# Side-chain edits in a minibinder against a CopY family repressor

The starting design was an 81-residue helical minibinder that lay with its second, third and fourth helices against a CopY family transcriptional repressor from Eubacteriales.

Target sequence: MQISKLPYSELQVMQFIWSQNKKTPSKDVILEMEEKNSWKQTTTLTLISRLIKRDFLSVEKIGRYSYYEPKIAEKDYIQFETNNFMDTFYQGSLKNMLSLLNDNHKMKKDELEDIQEWLENLKEDK

Starting binder sequence: MTRSEIIEKLSKSVQDVIENGKNQEGLDAFLLSDDDDDQQDLKDQAQPFLLLRRLAKSKKDKRAVAAFARGHLAPFAKQAQ

Structure prediction before any mutation:
Amino acid sequence: MQISKLPYSELQVMQFIWSQNKKTPSKDVILEMEEKNSWKQTTTLTLISRLIKRDFLSVEKIGRYSYYEPKIAEKDYIQFETNNFMDTFYQGSLKNMLSLLNDNHKMKKDELEDIQEWLENLKEDK
Amino acid sequence: MTRSEIIEKLSKSVQDVIENGKNQEGLDAFLLSDDDDDQQDLKDQAQPFLLLRRLAKSKKDKRAVAAFARGHLAPFAKQAQ
Repeated sequence: MQISKLPYSELQVMQFIWSQNKKTPSKDVILEMEEKNSWKQTTTLTLISRLIKRDFLSVEKIGRYSYYEPKIAEKDYIQFETNNFMDTFYQGSLKNMLSLLNDNHKMKKDELEDIQEWLENLKEDK
Repeated sequence: MTRSEIIEKLSKSVQDVIENGKNQEGLDAFLLSDDDDDQQDLKDQAQPFLLLRRLAKSKKDKRAVAAFARGHLAPFAKQAQ
């Protein structure tokens, strides 16, 4: 498995690039991160460099301009994060998760049923 | 602020973002901060719910994800006391 958990800062960059559904110019990433997070260009370029090193992004240079494309699809990353979360806290078991949430006095029965229904529907949409 | 109080505020902020789209900037600022690495485990646990939110297509599903976040984080608040 080549996918690793991203720090939230790197995930912010990936979420923008995934949303573009095309090769994304470096300029667009820099502008978006400046507007959203007030990050300097050097900060954003450092995060992009890390994502390339982690094999999340590929870069194509056309003249003096750089364009980025995801090497890992958003769907695959979400599946990875979800599985990792379930393995870590719930032994990879929906039944165990629902049992532990049910033991939480702040959870109502209809809320647990809604969570179960939603998660079962996600498995069908894989 | 105590760790338990931080967890309760985080849980509420995550629920509000998921269910109502409120205060995303504040939650993002907390999740992006490097000022207090003692809270990195809480940041790491909140992040999956923001990803799961992207899979929640309906208002009902968003409420389910928000309830899941609340139920998951509550034991940490009790343990931190």

Binder helix 2 covered target Tyr8, helix 3 crossed target Glu81 and Phe85, and helix 4 ran along target Tyr90, Met97, Ile115 and Trp118, beside the acidic Glu111 and Asp114. All structures and outcomes came from computation, not from experiment. Each variant was made from and compared with the incumbent, the best design so far.

## 1. Positions 32, 54 and 78

Leu32 to Pro, Arg54 to Ala and Lys78 to Ala made predicted binding far weaker. No reliable complex emerged. Leu32 had rested against target Tyr8 and Trp39, and Arg54 had paired with target Glu74. Proline may have distorted helix 2, while alanine could not supply the salt bridge.

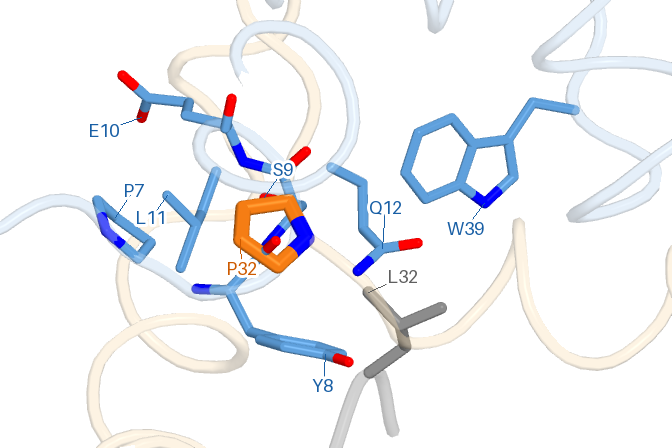
Leu32 to Pro, laid onto the earlier pose near target Tyr8 and Trp39, with the old side chain gray, the new orange and target residues blue. Only one of the repeated predictions is pictured each time, with dashes for its possible hydrogen bonds; a bond that most other predictions lack is treated as absent in the text.

## 2. Positions 24, 47 and 68

With Gln24 to Arg, Gln47 to Arg and Phe68 to Leu, the design was more likely to bind, by the model, and became the incumbent. Arg24 hydrogen-bonded to target Tyr8. Arg47 turned a hydrogen bond with target Glu81 into a salt bridge and bonded to target Tyr77, although it approached the positive target Lys5. Leu68 kept target Met97 and Ile115 but surrendered the aromatic contacts. The polar gains may have outweighed the lost packing.

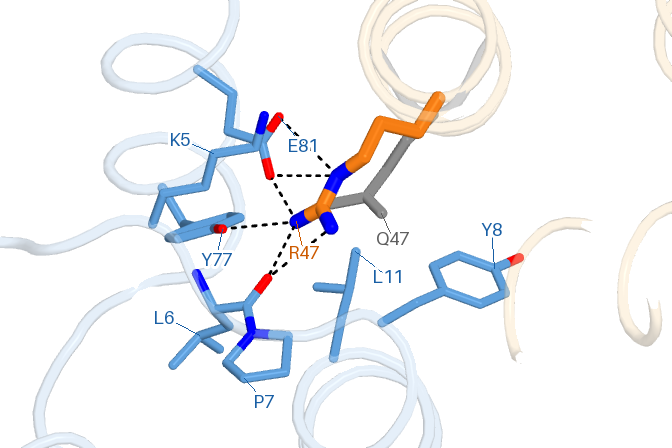
Gln47 to Arg among target Lys5, Tyr77 and Glu81.

## 3. Positions 49 and 52

Predicted binding was far weaker after Phe49 to Tyr and Leu52 to Lys. The original residues had touched target Phe85 and Trp118, respectively, whereas the variant could not be placed with confidence. A hydroxyl and a charge were probably costly to bury against this nonpolar surface.

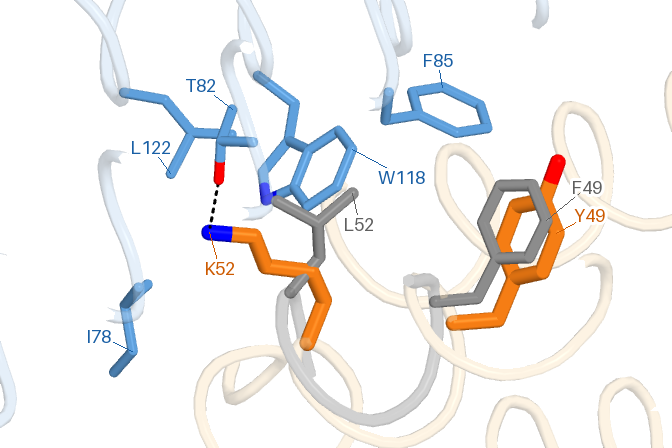
Leu52 to Lys and Phe49 to Tyr near target Phe85 and Trp118.

## 4. Positions 44 and 71

Asp44 to Gln and Gly71 to Gln left the design much less likely to bind, by the model. The salt bridge from Asp44 to target Lys5 became a hydrogen bond. Gln71 reached target Leu101 and Met107 but lacked glycine's backbone bond to target Asn104. Lost charge pairing or crowding could have been responsible.

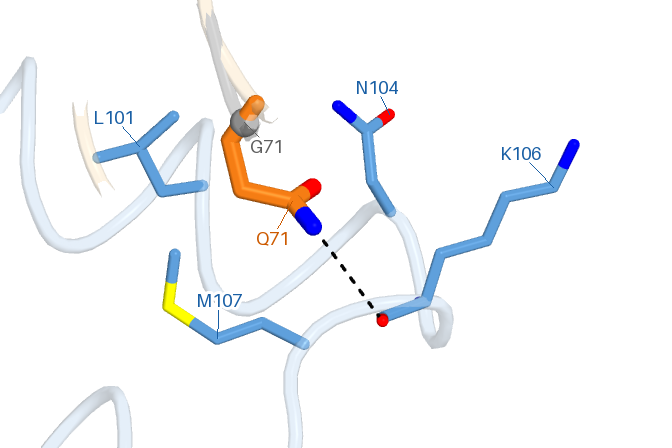
Gly71 to Gln beside target Leu101, Asn104 and Met107.

## 5. Positions 61 and 75

Asp61 to Glu and Pro75 to Ile strengthened predicted binding and were carried forward. Position 61 stayed against target Trp118. Where proline had only grazed target Asn104, Ile75 met target Leu100 and Leu101, though binder Gly71 lost its backbone bond. Added hydrophobic contact and a more regular helix were plausible contributors.

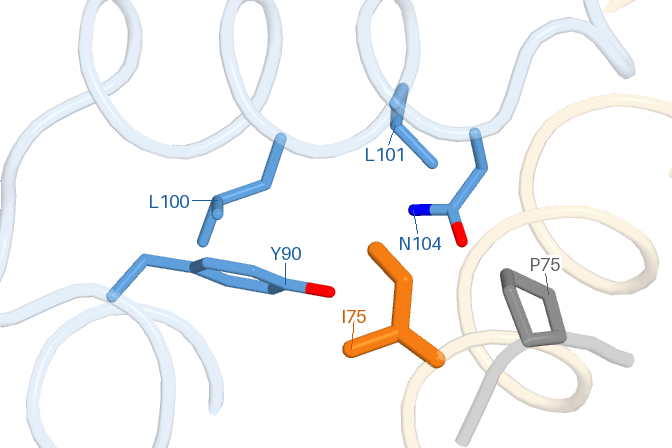
Pro75 to Ile beside target Leu100, Leu101 and Asn104.

## 6. Positions 47, 48 and 54

Arg47 to Leu, Pro48 to Ile and Arg54 to Leu gave far weaker predicted binding. No dependable arrangement was found. Pro48 had sat against target Phe85, and the arginines had paired with target Glu81 and Glu74, acids that leucine presumably left without partners.

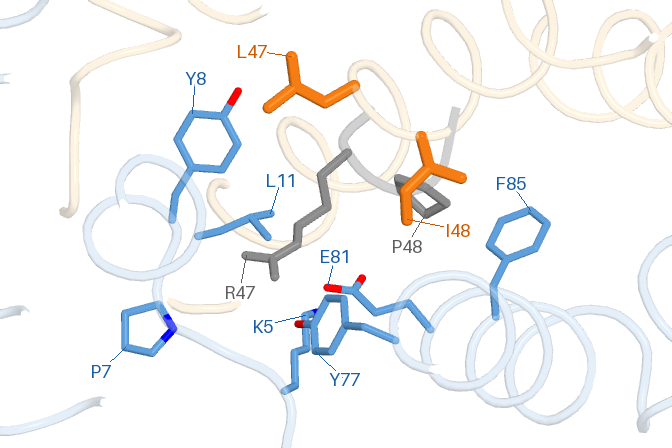
Arg47 to Leu and Pro48 to Ile, superposed on the earlier pose near target Glu81 and Phe85.

## 7. Positions 49, 50 and 68

By the model, Phe49 to Asn, Leu50 to Arg and Leu68 to His made the design far less likely to bind. Its placement was uncertain. Leu50 had only brushed target Tyr8, but Phe49 had covered target Phe85, and Leu68 target Met97 and Ile115. Polar replacements probably suited those hydrophobic partners poorly.

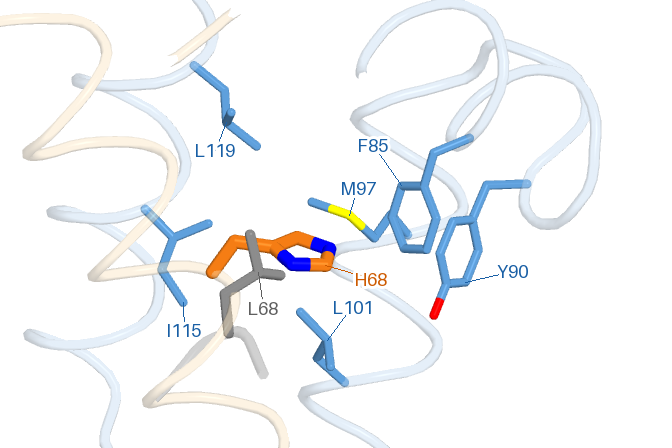
Leu68 to His, laid onto the earlier pose near target Met97 and Ile115.

## 8. Positions 47, 50 and 68

Predicted binding weakened with Arg47 to Lys, Leu50 to Ile and Leu68 to Phe. Lys47 retained the bridge to target Glu81 but not the bond to target Tyr77, and Ile50 made no lasting contact. Binder Asp44 also lost its salt bridge. Phe68 regained target Phe85 and Tyr90, apparently without compensating.

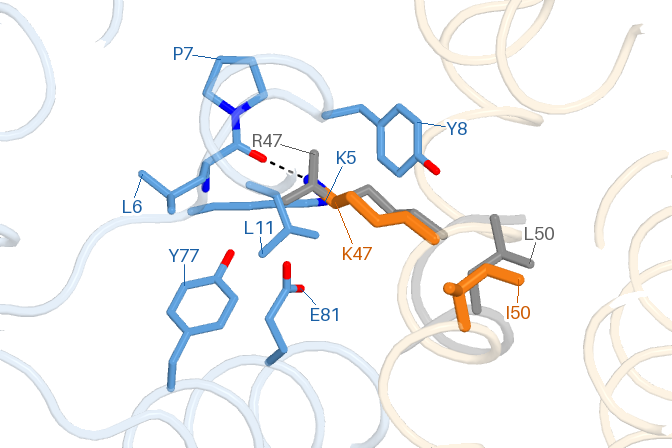
Arg47 to Lys and Leu50 to Ile near target Tyr8, Tyr77 and Glu81.

## 9. Positions 25, 67 and 70

Glu25 to Lys, Ala67 to Leu and Arg70 to Lys left predicted binding essentially unchanged, so the incumbent stayed. Lys25 hardly reached the target, and Leu67 added target Met107. Lys70 lost arginine's bonds to target Lys106 and Glu111, but binder Arg63 took over the glutamate, perhaps balancing the exchange.

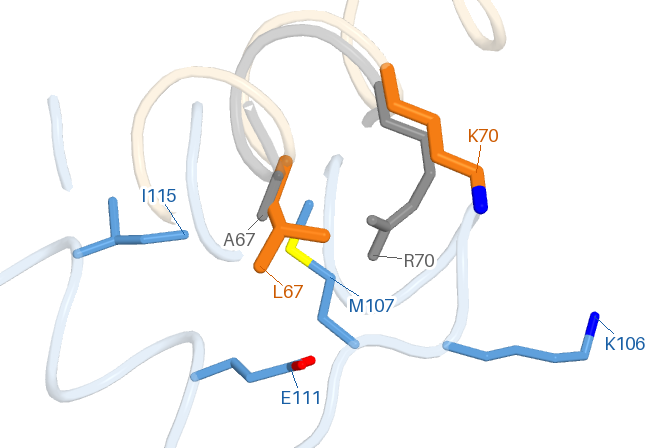
Ala67 to Leu and Arg70 to Lys near target Lys106, Met107 and Glu111.

## 10. Positions 28, 47 and 60

The variant with Asp28 to Ser, Arg47 to Met and Lys60 to Ala was less likely to bind, by the model. The edits removed salt bridges to target Lys36, Glu81 and Asp114, respectively. Contact between Met47 and target Tyr8 seemed an inadequate substitute.

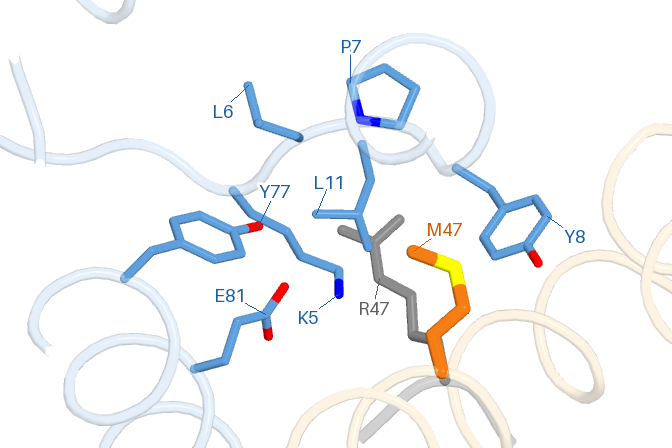
Arg47 to Met among target Tyr8, Tyr77 and Glu81.

## 11. Positions 23 and 76

Asn23 to Gly and Phe76 to Val gave stronger predicted binding and a new incumbent. Neither position, in a loop and helix 4 respectively, steadily touched the target before or after, so contacts did not explain the gain.

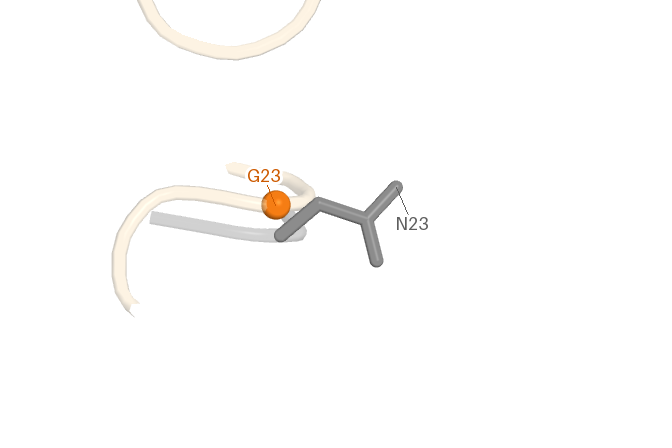
Asn23 to Gly, with no target residue close enough to draw.

## 12. Positions 31 and 67

After Leu31 to His and Ala67 to Glu, predicted binding was far weaker. His31 still touched target Tyr8, but binder Asp28 lost its hydrogen bond to that residue and binder Leu32 its packing there. Glu67 brought a negative charge beside target Glu111, where alanine had fitted. Repulsion and a disturbed helix 2 may both have mattered.

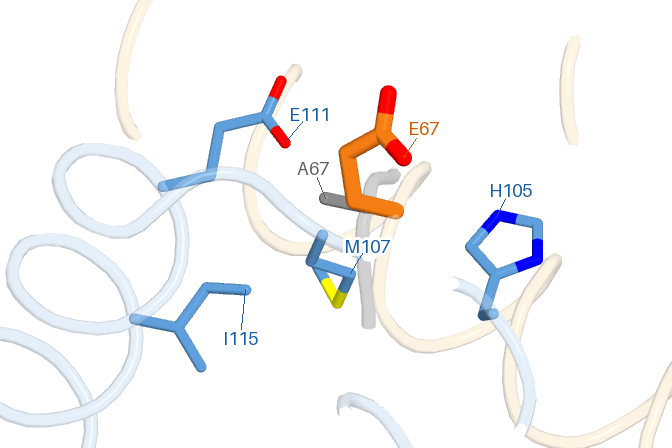
Ala67 to Glu beside target Met107 and Glu111.

## 13. Positions 25, 26 and 53

With Glu25 to Lys, Gly26 to Ala and Arg53 to Ser, the design was about as likely to bind, by the model, and was not retained. None of the original residues had steadily engaged the target, and Lys25 merely skimmed target Glu35 and Lys36.

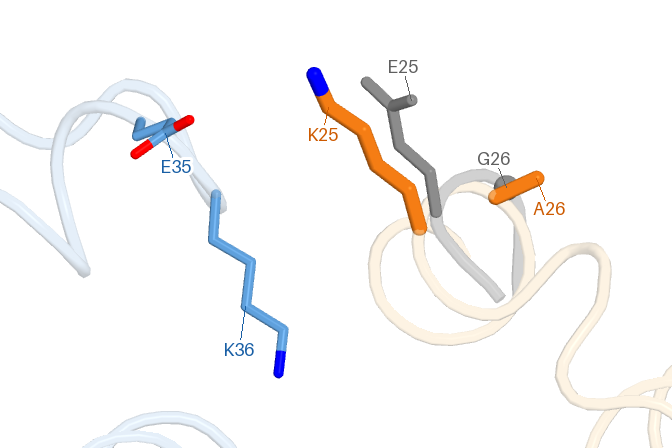
Glu25 to Lys and Gly26 to Ala near target Glu35 and Lys36.

## 14. Positions 6, 67 and 70

Ile6 to Glu, Ala67 to Leu and Arg70 to Lys produced stronger predicted binding and were kept. Leu67 again met target Met107, and binder Arg63 replaced position 70 opposite target Glu111. Those two edits had brought no gain in variant 9, suggesting a role for Glu6 or the differing background. Position 6, in helix 1, had no stable target contact to explain this.

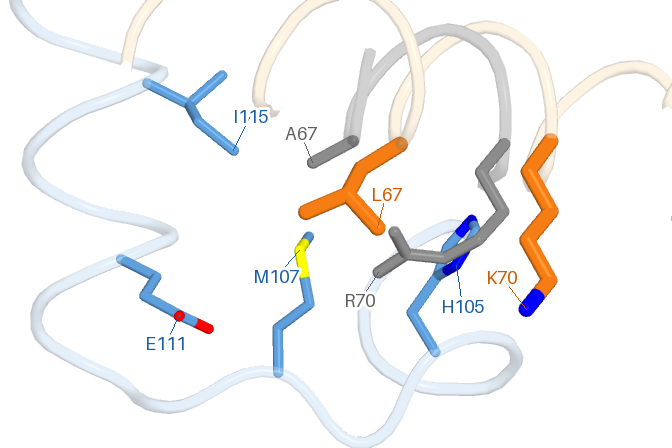
Ala67 to Leu and Arg70 to Lys near target Met107, Glu111 and Ile115.

## 15. Positions 49 and 56

Phe49 to Ile and Ala56 to Arg greatly weakened predicted binding. Position 49 let go of target Phe85, and loop position 56 of target Trp118. Binder Leu52 and Ala64 gained contact with that tryptophan, but apparently could not make up for the losses.

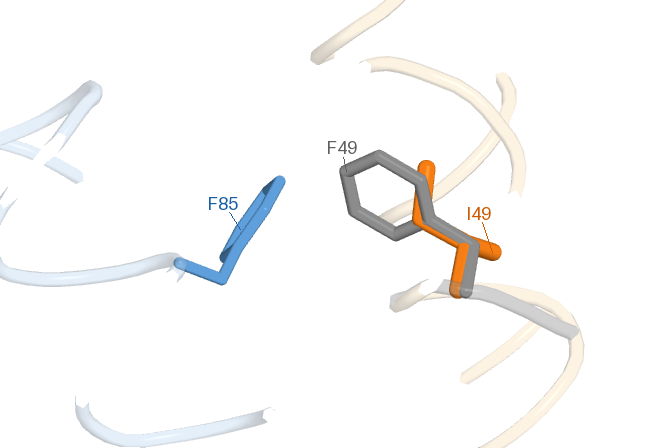
Phe49 to Ile beside target Phe85.

## 16. Positions 52 and 75

Predicted binding held level with Leu52 to Met and Ile75 to Val, and the incumbent remained. Met52 kept target Thr82 and added Trp118, while Val75 preserved the contact with target Leu100. Both sites seemed to tolerate a similar hydrophobic side chain.

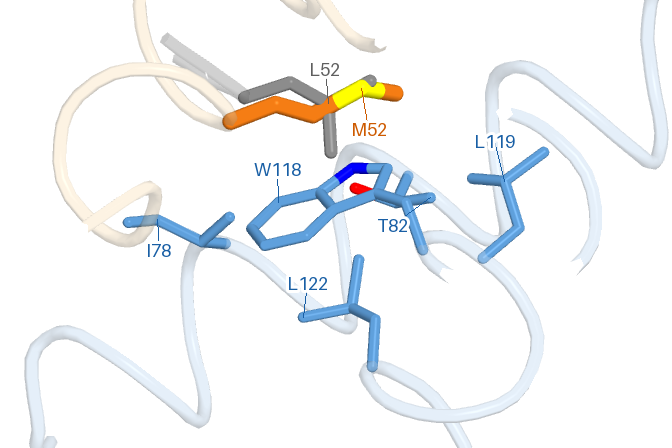
Leu52 to Met near target Thr82 and Trp118.

## 17. Positions 36 and 53

Asp36 to Asn and Arg53 to Ser made no appreciable difference to predicted binding and were not adopted. Neither site, in a loop and helix 3 respectively, held the target before or after, although binder Leu52 lost contact with target Thr82.

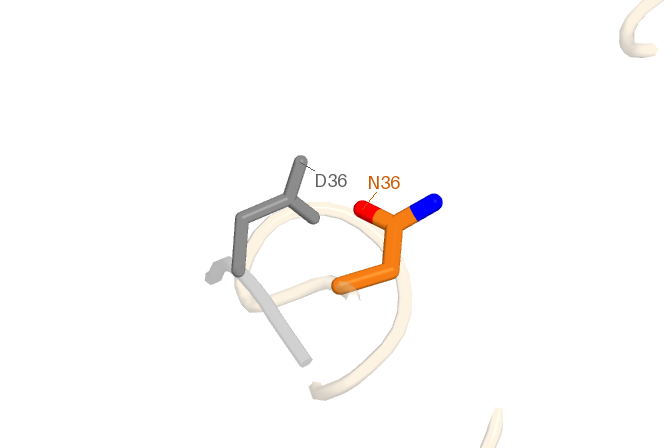
Asp36 to Asn, with the old binder laid onto the new pose and no target residue near enough to draw.

## The final design and what the target favored

Variant 14 was the best overall. It had a confidently modelled interface and was far more likely to bind, by the model, than the starting design.

Final binder sequence: MTRSEEIEKLSKSVQDVIENGKGREGLDAFLLSDDDDDQQDLKDQARPFLLLRRLAKSKKEKRAVALLAKGHLAIVAKQAQ

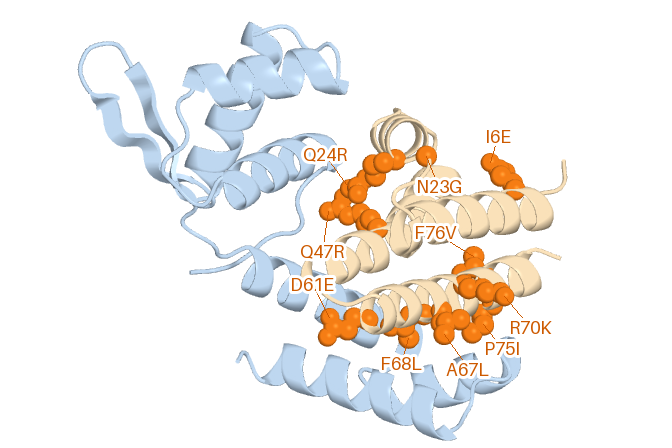
The final complex, with the target pale blue, the binder pale orange and side chains that differ from the start as orange spheres.

The predictions favored a hydrophobic core, with binder Phe49 against target Phe85, leucine or methionine at 52, Leu68 against target Met97 and Ile115, and isoleucine or valine at 75 against target Leu100. Binder Leu31 and Leu32 covered target Tyr8, and the small Ala56 fitted against target Trp118.

Around that core they favored complementary charges. Binder Arg47 engaged both target Glu81 and Tyr77, and every variant replacing it fared worse. Binder Arg54, Lys60 and Arg63 faced target acids, while binder Asp28 and Asp44 faced target lysines.

Because edits came in groups, individual preferences remained inferences. The predictions argued against polar groups in the core, replacement of Phe49, proline within helix 2, an acid beside target Glu111, and removal of salt bridges without a substitute.